# Fitting a nanobody to a Ferrovibrio PAS domain-containing protein

A surface that mixes oily and charged groups sets a binder two tasks. It must cover the nonpolar patches closely, and it must offer partners to any polar groups that it takes away from water. This site on a PAS domain-containing protein from Ferrovibrio poses both: an acidic, proline-bearing loop lies beside a helical surface displaying leucine and tryptophan.

The target sequence is: MAFHVPVEIDSRDARAQFTRLAPEQAVANPDCRLAIDLWQAKRAGRAMPARADFDPVELKPILPRLILIEVIEDPPDFRYRLAGTMSRDLRGVEVTGHSVLELVPQQHGLRLWNDLCEMQRERSLQYVQISVIASSGEPMSYRVLRLPLGGDGETMDMVMVVQDYGNSLPLLRKYFDDARGGGR

The starting nanobody, our binder, is: QVQLVESGGGLVQPGGSLRLSCAASGFTISKYPMTWVRQAPGKGPEWIATIFWNGRTSYDDSTKGRFTISRDNAKNTLYLQMTSLKPEDTALYYCAKPKGPAEPYNVDGLDYRGPGTQVTVSS

The two are predicted to dock like this:
């Protein structure tokens, strides 16, 4: 590559860390295991399955933790099409209809943008641990599984995301509330 | 249709400052991740900075703190304010618009670029 720059760390996100994990590790979470099994079965030898290959009934068990992000070509964007109820529980706001670049803290949005661009090229699953430190000094982490989808089976036009935040939801919610300026 | 026209380059002494402009027509720059790139003689293109539609900016490490990307949406114009210029900054500077979602750092993902404006830093 003649051109590469790592994602900058904003001082507001100085304690956030994004660690790529092997996607095989995601199977320890039952929701992620279901999503991976469906994704692999539907792919049928192509680089990725289409969104339309998934029966809504099959996704119902993971729906609260499910996010769909649409790839928009012009103007270029990644935009939330569906965000399960636990996305609102985690972030304290509804993200459906908004760009990933609108995420707060802002560095989370830029990192997600770059990760999704990478997924467009690599056409492979991502499993990422996000480690943060609350303003109180409490360390915590959560994980997300990301699976590319494409209507032609080769070009990504949507991303399926499964959130894996275990028992950390109340602390993570506080972290995101503080990032928005202590919303009540 | 789509056009990007850079201006503001020139000859400057080390430590000096320049402000580059990129006037855009045929599209609305505030909807795109608009990018500055430079290319020195005999070298490949180098990404400098990107400004996203929401105002978020990202910079190459070599110019961070010295260069500032900005835009004026009413004038449909992108800017690069350069300070503390060094001889290593000598290059053709051009602005660019991407084809689709791409890392700002990936110059192969750029759709349109201007002809560029020359910046020469010499004592």
């Amino acid at each position: 590559m003649a051109f590469h720059v790592p994602v900058e760390i904003d001082s507001r996100d100085a304690r956030a860390q994004f660690t790529r994990l092997a996607p095989e590790q995601a199977v320890a979470n039952p929701d992620c295991r279901l999503a991976i099994d469906l994704w692999q079965a539907k792919r049928a030898g192509r680089a990725m399955p289409a969104r339309a290959d998934f029966d809504p009934v099959e996704l119902k068990p993971i729906l609260p933790r499910l996010i769909l992000i649409e790839v928009i070509e012009d103007p270029p964007d990644f935009r939330y099409r569906l965000a399960g109820t636990m996305s609102r529980d985690l972030r304290g706001v509804e993200v459906t209809g908004h760009s990933v670049l609108e995420l707060v803290p802002q560095q989370h949005g830029l990192r997600l943008w770059n990760d999704l661009c990478e997924m467009q090229r690599e056409r492979s699953l991502q499993y990422v641990q996000i480690s943060v430190i609350a303003s109180s000094g409490e360390p915590m982490s959560y994980r997300v599984l990301r699976l590319p989808l494409g209507g032609d089976g080769e070009t990504m036009d949507m991303v399926m995301v499964v959130q894996d935040y275990g028992n950390s939801l109340p602390l993570l919610r506080k972290y995101f509330d503080d990032a928005r300026g202590g919303g009540r | 249709q789509v056009q990007l026209v850079e201006s503001g380059g020139g000859l400057v002494q080390p430590g000096g400052s320049l402000r580059l402009s990129c006037a855009a027509s045929g599209f609305t720059i505030s909807k795109y991740p608009m990018t500055w790139v430079r290319q020195a003689p005999g070298k490949g293109p180098e990404w400098i900075a990107t400004i996203f539609w929401n105002g978020r900016t990202s910079y190459d490490d070599s110019t961070k703190g010295r260069f500032t990307i900005s835009r004026d949406n009413a004038k449909n114009t992108l800017y690069l304010q350069m300070t503390s210029l060094k001889p290593e900054d000598t290059a053709l500077y051009y602005c660019a618009k991407p084809k689709g979602p791409a890392e700002p750092y990936n110059v192969d993902g750029l759709d349109y670029r201007g002809p560029g404006t020359q910046v020469t830093v010499s004592s």

Every structure and binding outcome here is a prediction from a modeled interface, with nothing measured. Each round makes one or more substitutions in the working design, meaning the best so far, and is judged against it. CDR1, CDR2 and CDR3 are the binder's recognition loops, and numbering runs sequentially along each chain rather than following an antibody scheme.

## The binding loops and the target's proline pair

How does W53P/Y105G alter the way the binder recognizes the target? Predicted recognition worsens sharply. In the starting design, W53 of CDR2 rests against target S99 and L101, while Y105 of CDR3 covers target F3 and V5. The substitutions remove both aromatic rings, restricting the backbone in one loop and freeing it in the other. The variant has no reliably modeled position on the target, and neither substitution can be blamed individually.

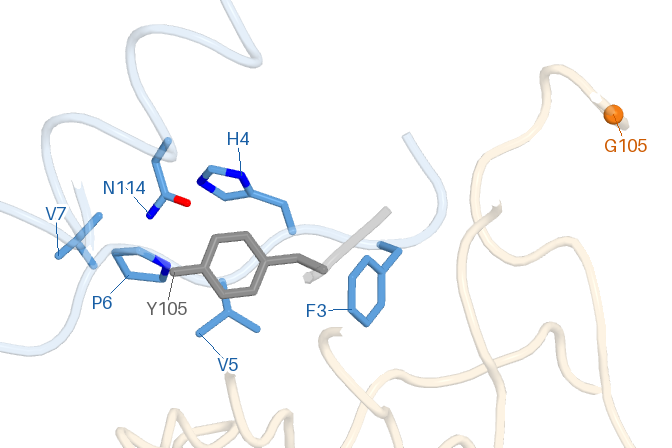
Y105G is overlaid on the earlier pose near target F3, V5 and N114, with the old side chain in gray, the new residue in orange and the target in blue. These views use one predicted model apiece and draw its polar contacts as dashes; the text goes by what most predictions agree on, which may be fewer bonds.

True or false: does Y32D make the nanobody a weaker binder? True, it is predicted to become far weaker. Y32 in CDR1 hydrogen bonds to target D74 and lays its ring against target P75 and P76. Aspartate lacks that ring and brings a negative charge toward an acidic loop, which may explain why no dependable complex emerges.

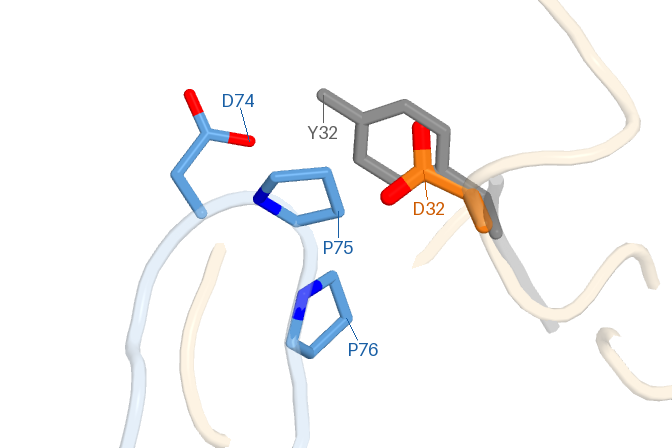
Y32D is overlaid on the earlier pose beside target D74, P75 and P76.

What effect does S58R/P101A have on affinity for the target? Computed affinity decreases greatly. S58 in CDR2 only grazes target E8 and L110, whereas P101 in CDR3 nestles among target V71, E73, P76, D77 and F78. Alanine gives up some of proline's surface and rigidity, and arginine adds bulk and charge at the margin. Either could unsettle the fit, but the variant's placement is too uncertain to say.

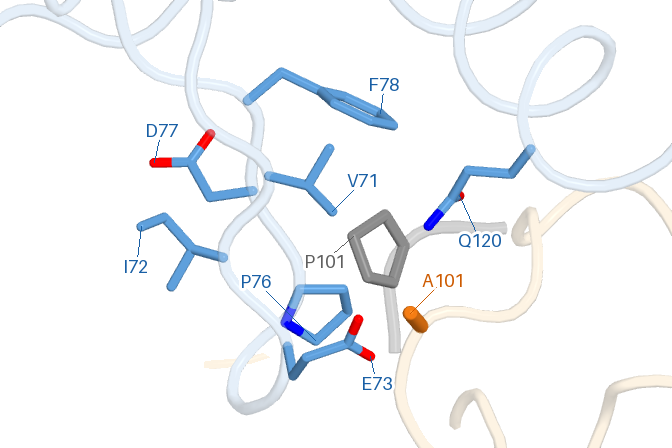
P101A is shown with target V71, E73, P76, D77 and F78.

Does Y32F render the binder less effective? Yes, much less effective in the prediction, with no trustworthy binding arrangement. Phenylalanine retains the ring that meets target P75 and P76 but lacks the hydroxyl that bonds to target D74. Since that is the only chemical difference, the hydrogen bond appears to matter greatly.

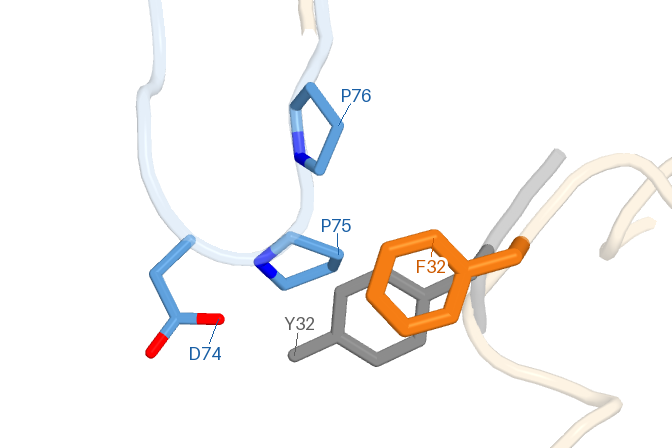
Y32F is shown next to target D74, P75 and P76.

Is Y32M bad news for binding? Yes, predicted binding suffers badly, and the binder cannot be placed with confidence. Methionine is nonpolar and flexible, so in principle it could lie along target P75 and P76. However, it offers neither tyrosine's flat face nor a hydrogen bond donor for target D74, which suggests that hydrophobicity alone is insufficient here.

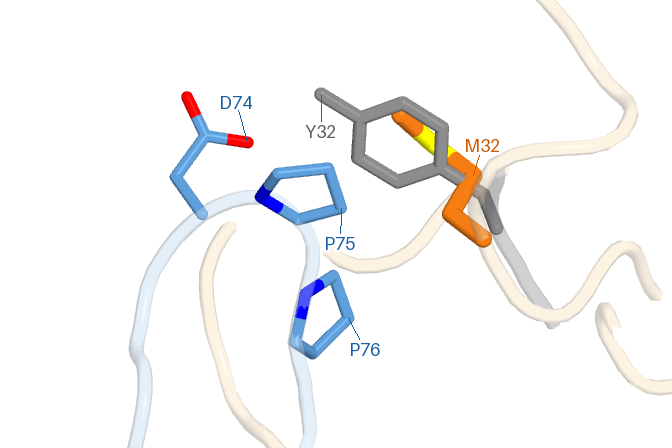
Y32M is superimposed on the earlier pose by target D74, P75 and P76.

What does Y32L/F52W do to the interaction with the target? It loosens the modeled interaction severely, leaving no credible pose. Leucine cannot replace the bond from binder Y32 to target D74. Meanwhile, tryptophan enlarges F52, a CDR2 residue seated against target L101, L110 and W113. The earlier rounds suggest that losing the tyrosine could account for the result, so tryptophan's own effect remains unknown.

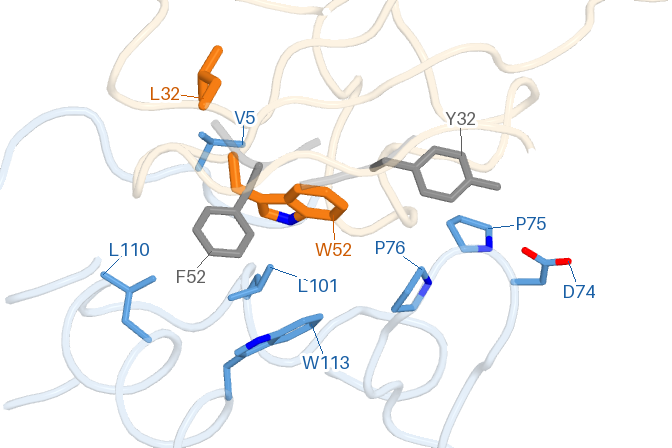
Y32L/F52W is shown with target D74, P75, P76, L101, L110 and W113.

## Around the target's N terminus and the edge of CDR2

How does S58R/Y105A change recognition of the target? Recognition is predicted to be far worse. Alanine removes the CDR3 ring that lies over target F3 and V5, while arginine replaces a small CDR2 serine close to target E8 and L110. The new contacts cannot be read reliably. S58R has now appeared in two unfavorable pairs, but its partner could be responsible each time.

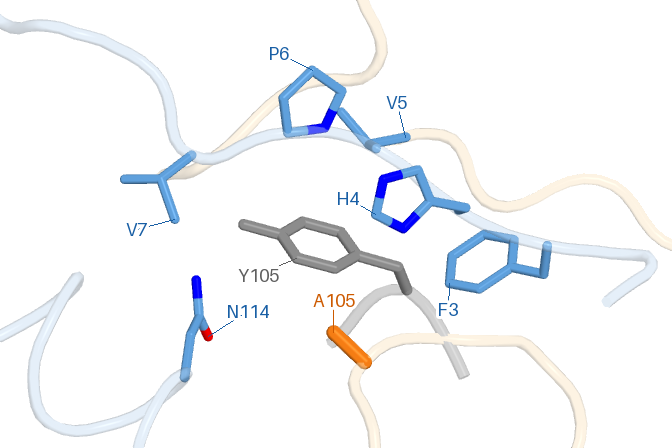
Y105A is overlaid on the earlier pose near target F3, V5 and N114.

True or false: does K31H/V107F weaken binding? True, expected binding is much weaker. K31 in CDR1 leans on target P75, and V107 in CDR3 touches target F3. Both substitutions put a rigid ring where an aliphatic chain sits. A mismatch of shape is plausible at either position, although the variant yields no convincing complex in which to check.

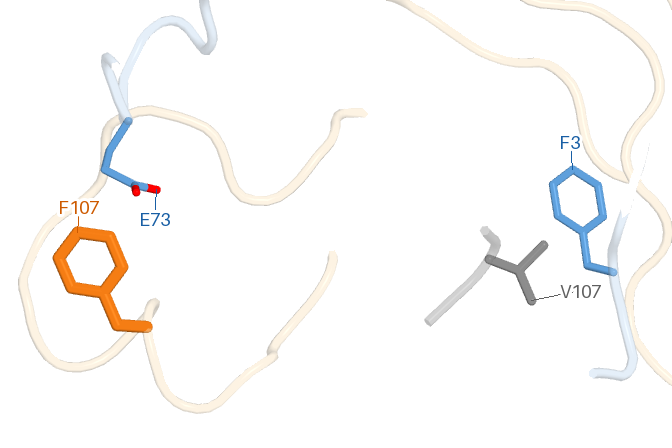
V107F is placed on the earlier pose with target F3 and E73.

How does N54W affect affinity? Predicted affinity falls steeply, and the binding geometry becomes uncertain. N54 in CDR2 hydrogen bonds to the backbone of target L101. A backbone partner has little freedom to adjust, so such a bond needs a side chain of suitable reach and orientation. Tryptophan probably both disrupts that geometry and crowds its surroundings.

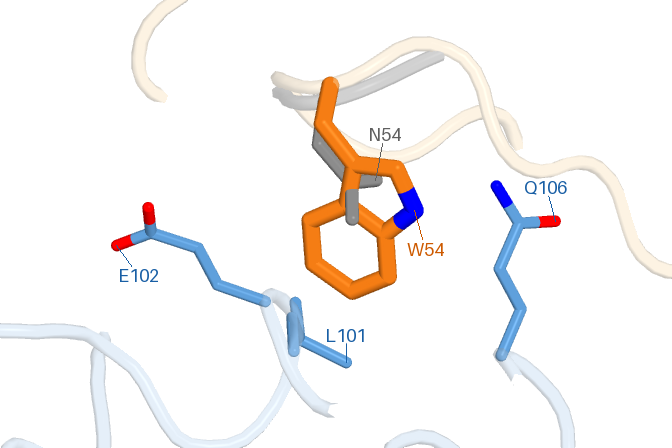
N54W is overlaid on the earlier pose beside target L101, E102 and Q106.

Does N106L make the binder less effective at holding the target? Yes, it is computed to be far less effective, with no well-defined pose. N106 in CDR3 merely brushes target F3, so its direct contacts do not explain the loss. The asparagine may help shape its own loop. The starting sequence remains the working design.

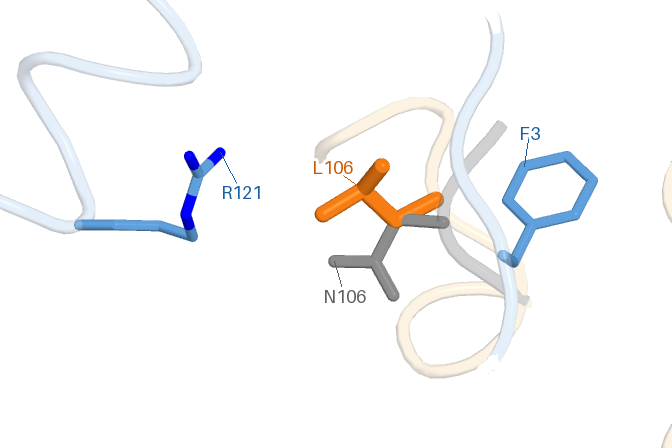
N106L is superimposed on the earlier pose with target F3 and R121.

## CDR1 and the helical face under CDR2

Is I29F/R56I bad news for binding? No, good news: predicted binding rises, and both substitutions enter the working design. In CDR2, R56 lies against target Q106, while isoleucine there reaches both Q106 and L110. A branched nonpolar side chain is a reasonable partner for that leucine. Binder position 29, in CDR1, makes no lasting target contact as either residue, though phenylalanine could influence the loop from within. The credit cannot be divided between them.

Other contacts also adjust. Binder P98 now meets target P76, while binder W47, W53 and P101 lose touch with target V5, S99 and D77, respectively.

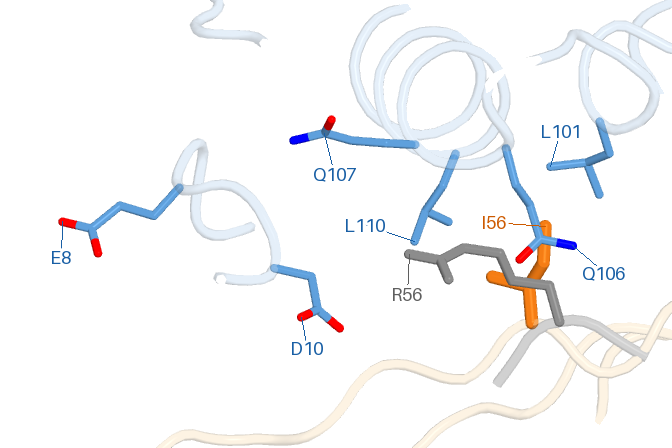
R56I is shown among target L101, Q106, Q107 and L110.

What does K31W do to the interaction? It loosens the predicted interaction greatly and is not kept. Binder K31 lies against target P75, and although tryptophan often stacks well on proline, this variant finds no reliable seat. The ring may be too bulky, or lysine's positive charge may suit the acidic loop. Either reading is compatible with the earlier pair containing K31H.

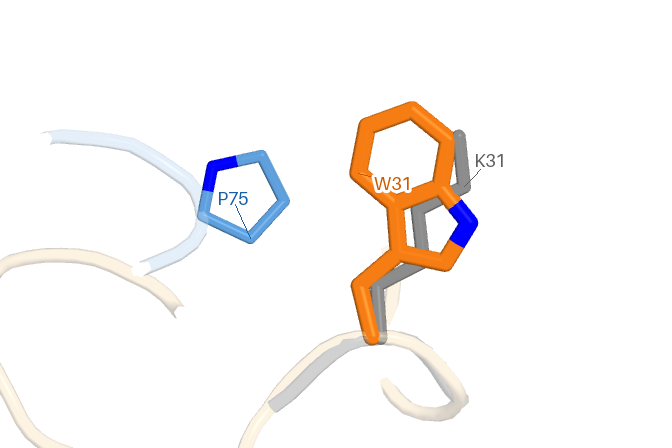
K31W is overlaid on the earlier pose next to target P75.

How does F52Y/P104E alter recognition? Modeled recognition is essentially unchanged, so the working design stays as it is. Tyrosine at binder position 52 covers target L101, L110 and W113, just as phenylalanine does. In CDR3, P104 skims target W113 and C117, and its glutamate replacement makes similarly faint contact with target L110 and N114.

The binder does move. Its P101 gains contact with target F78, its A102 backbone hydrogen bonds to target W113, and its E103 meets target N114. Binder Y105, however, loses the hydrogen bond and packing that it has with N114 in the working design. These gains and losses may roughly cancel.

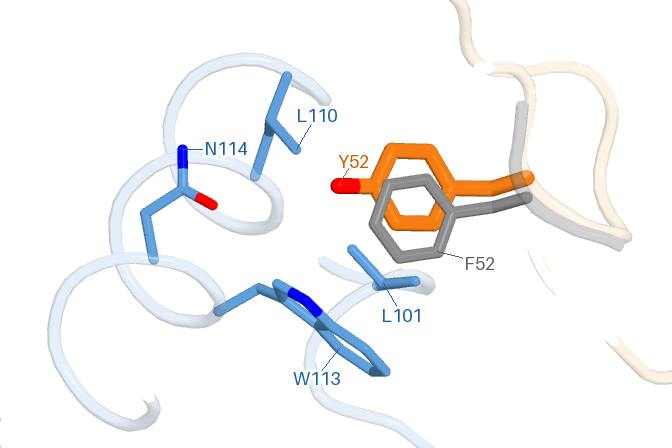
F52Y is shown against target L101, L110, W113 and N114.

## CDR3 along the target helix

True or false: does Y105L give a weaker binder? True, far weaker by prediction, and it is set aside. In the working design, binder Y105 both rests against target N114 and hydrogen bonds to it. Leucine keeps considerable bulk but has no polar group to offer that amide, a possible reason why the variant lacks a dependable pose.

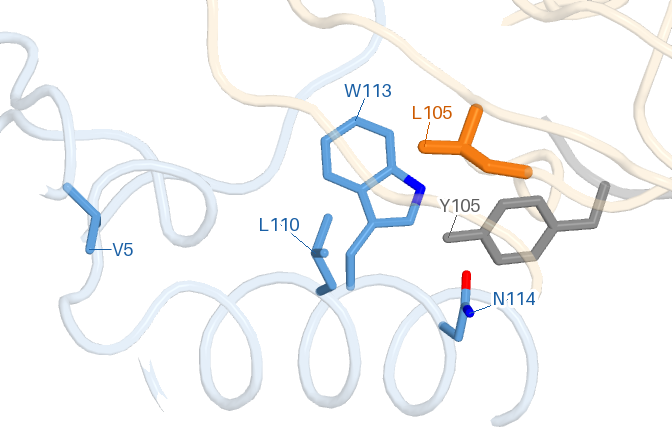
Y105L is shown near target V5, L110, W113 and N114.

What is the effect of Y105G on affinity? Predicted affinity increases greatly, and the substitution joins the working design. Glycine gives up the tyrosine's contacts with target N114 and makes no persistent ones of its own. Instead the binder shifts: its P101 meets target F78, its A102 backbone hydrogen bonds to target W113, and its E103 settles against target N114.

Glycine's small size and backbone freedom may let CDR3 sit more comfortably, whereas leucine would remove the hydrogen bond without offering that freedom. The same new contacts appear with F52Y/P104E and bring no net gain there, so they are not the whole explanation. The contrast with W53P/Y105G casts suspicion on W53P, although that variant also lacks I29F/R56I.

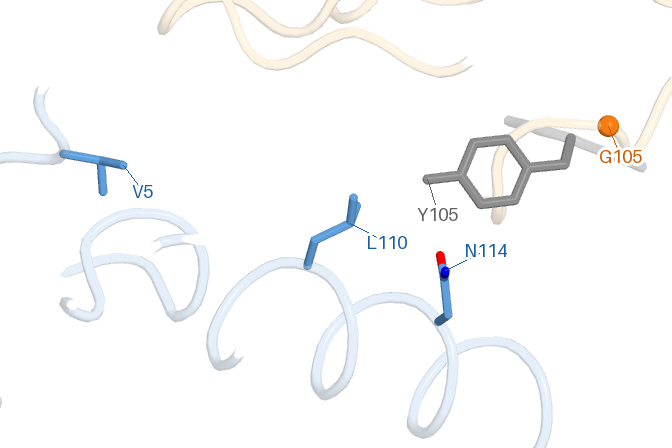
Y105G is shown with target V5, L110 and N114.

Does A102W render the binder less effective? No, it is predicted to be about equally effective, and alanine is retained. This CDR3 position bonds to target W113 through its backbone, and the bond survives the larger side chain. As the pose adjusts, binder G100 forms a backbone-to-backbone hydrogen bond with target E73, and binder P101 reaches target V71 and D77. These added contacts bring no clear advantage.

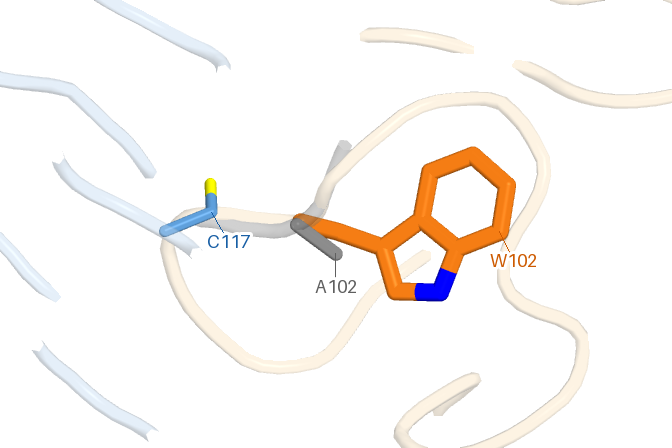
A102W is shown beside target C117.

## The interface as a whole

The best design of the series carries I29F/R56I/Y105G. It is predicted to bind far better than the start, and its interface is modeled with confidence.

Its sequence is: QVQLVESGGGLVQPGGSLRLSCAASGFTFSKYPMTWVRQAPGKGPEWIATIFWNGITSYDDSTKGRFTISRDNAKNTLYLQMTSLKPEDTALYYCAKPKGPAEPGNVDGLDYRGPGTQVTVSS

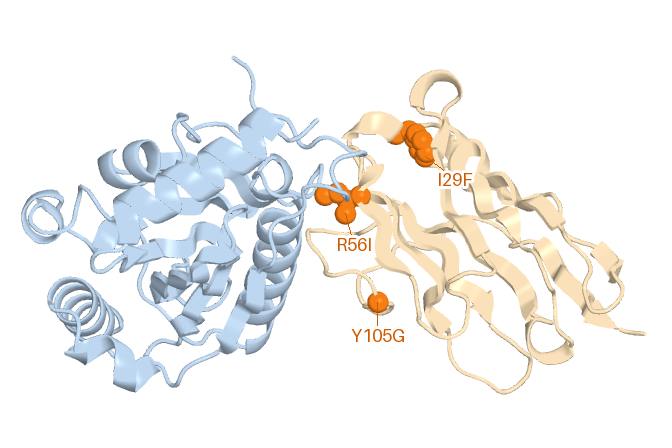
The whole final complex shows the target in pale blue, the binder in pale orange and the side chains that differ from the start as orange spheres.

At the target's acidic loop, the predictions favor tyrosine at binder position 32, with a ring for target P75 and P76 and a hydroxyl for target D74. Binder K31, P33 and P98 add contact with that proline pair, while binder P101 spans target I72, E73, P76, F78 and W113.

On the helical face, they favor phenylalanine or tyrosine at binder position 52 and a compact polar asparagine at 54 for the backbone of target L101. Binder W53 covers target D77, L101 and W113, though it is never varied alone, and binder I56 is supported only together with F29. In CDR3, glycine is preferred at 105, apparently helping its neighbors reach the helix. There the backbone of binder residue 102, whether alanine or tryptophan, bonds to target W113, and binder E103 lies against target N114 and C117 while forming a salt bridge with target R121.

The predictions argue against removing the hydroxyl of binder Y32, against tryptophan at binder positions 31 and 54, and against leucine at 105 and 106. They favor keeping the polar anchors in CDR1 and CDR2, covering the target's nonpolar patches and leaving CDR3 room to settle.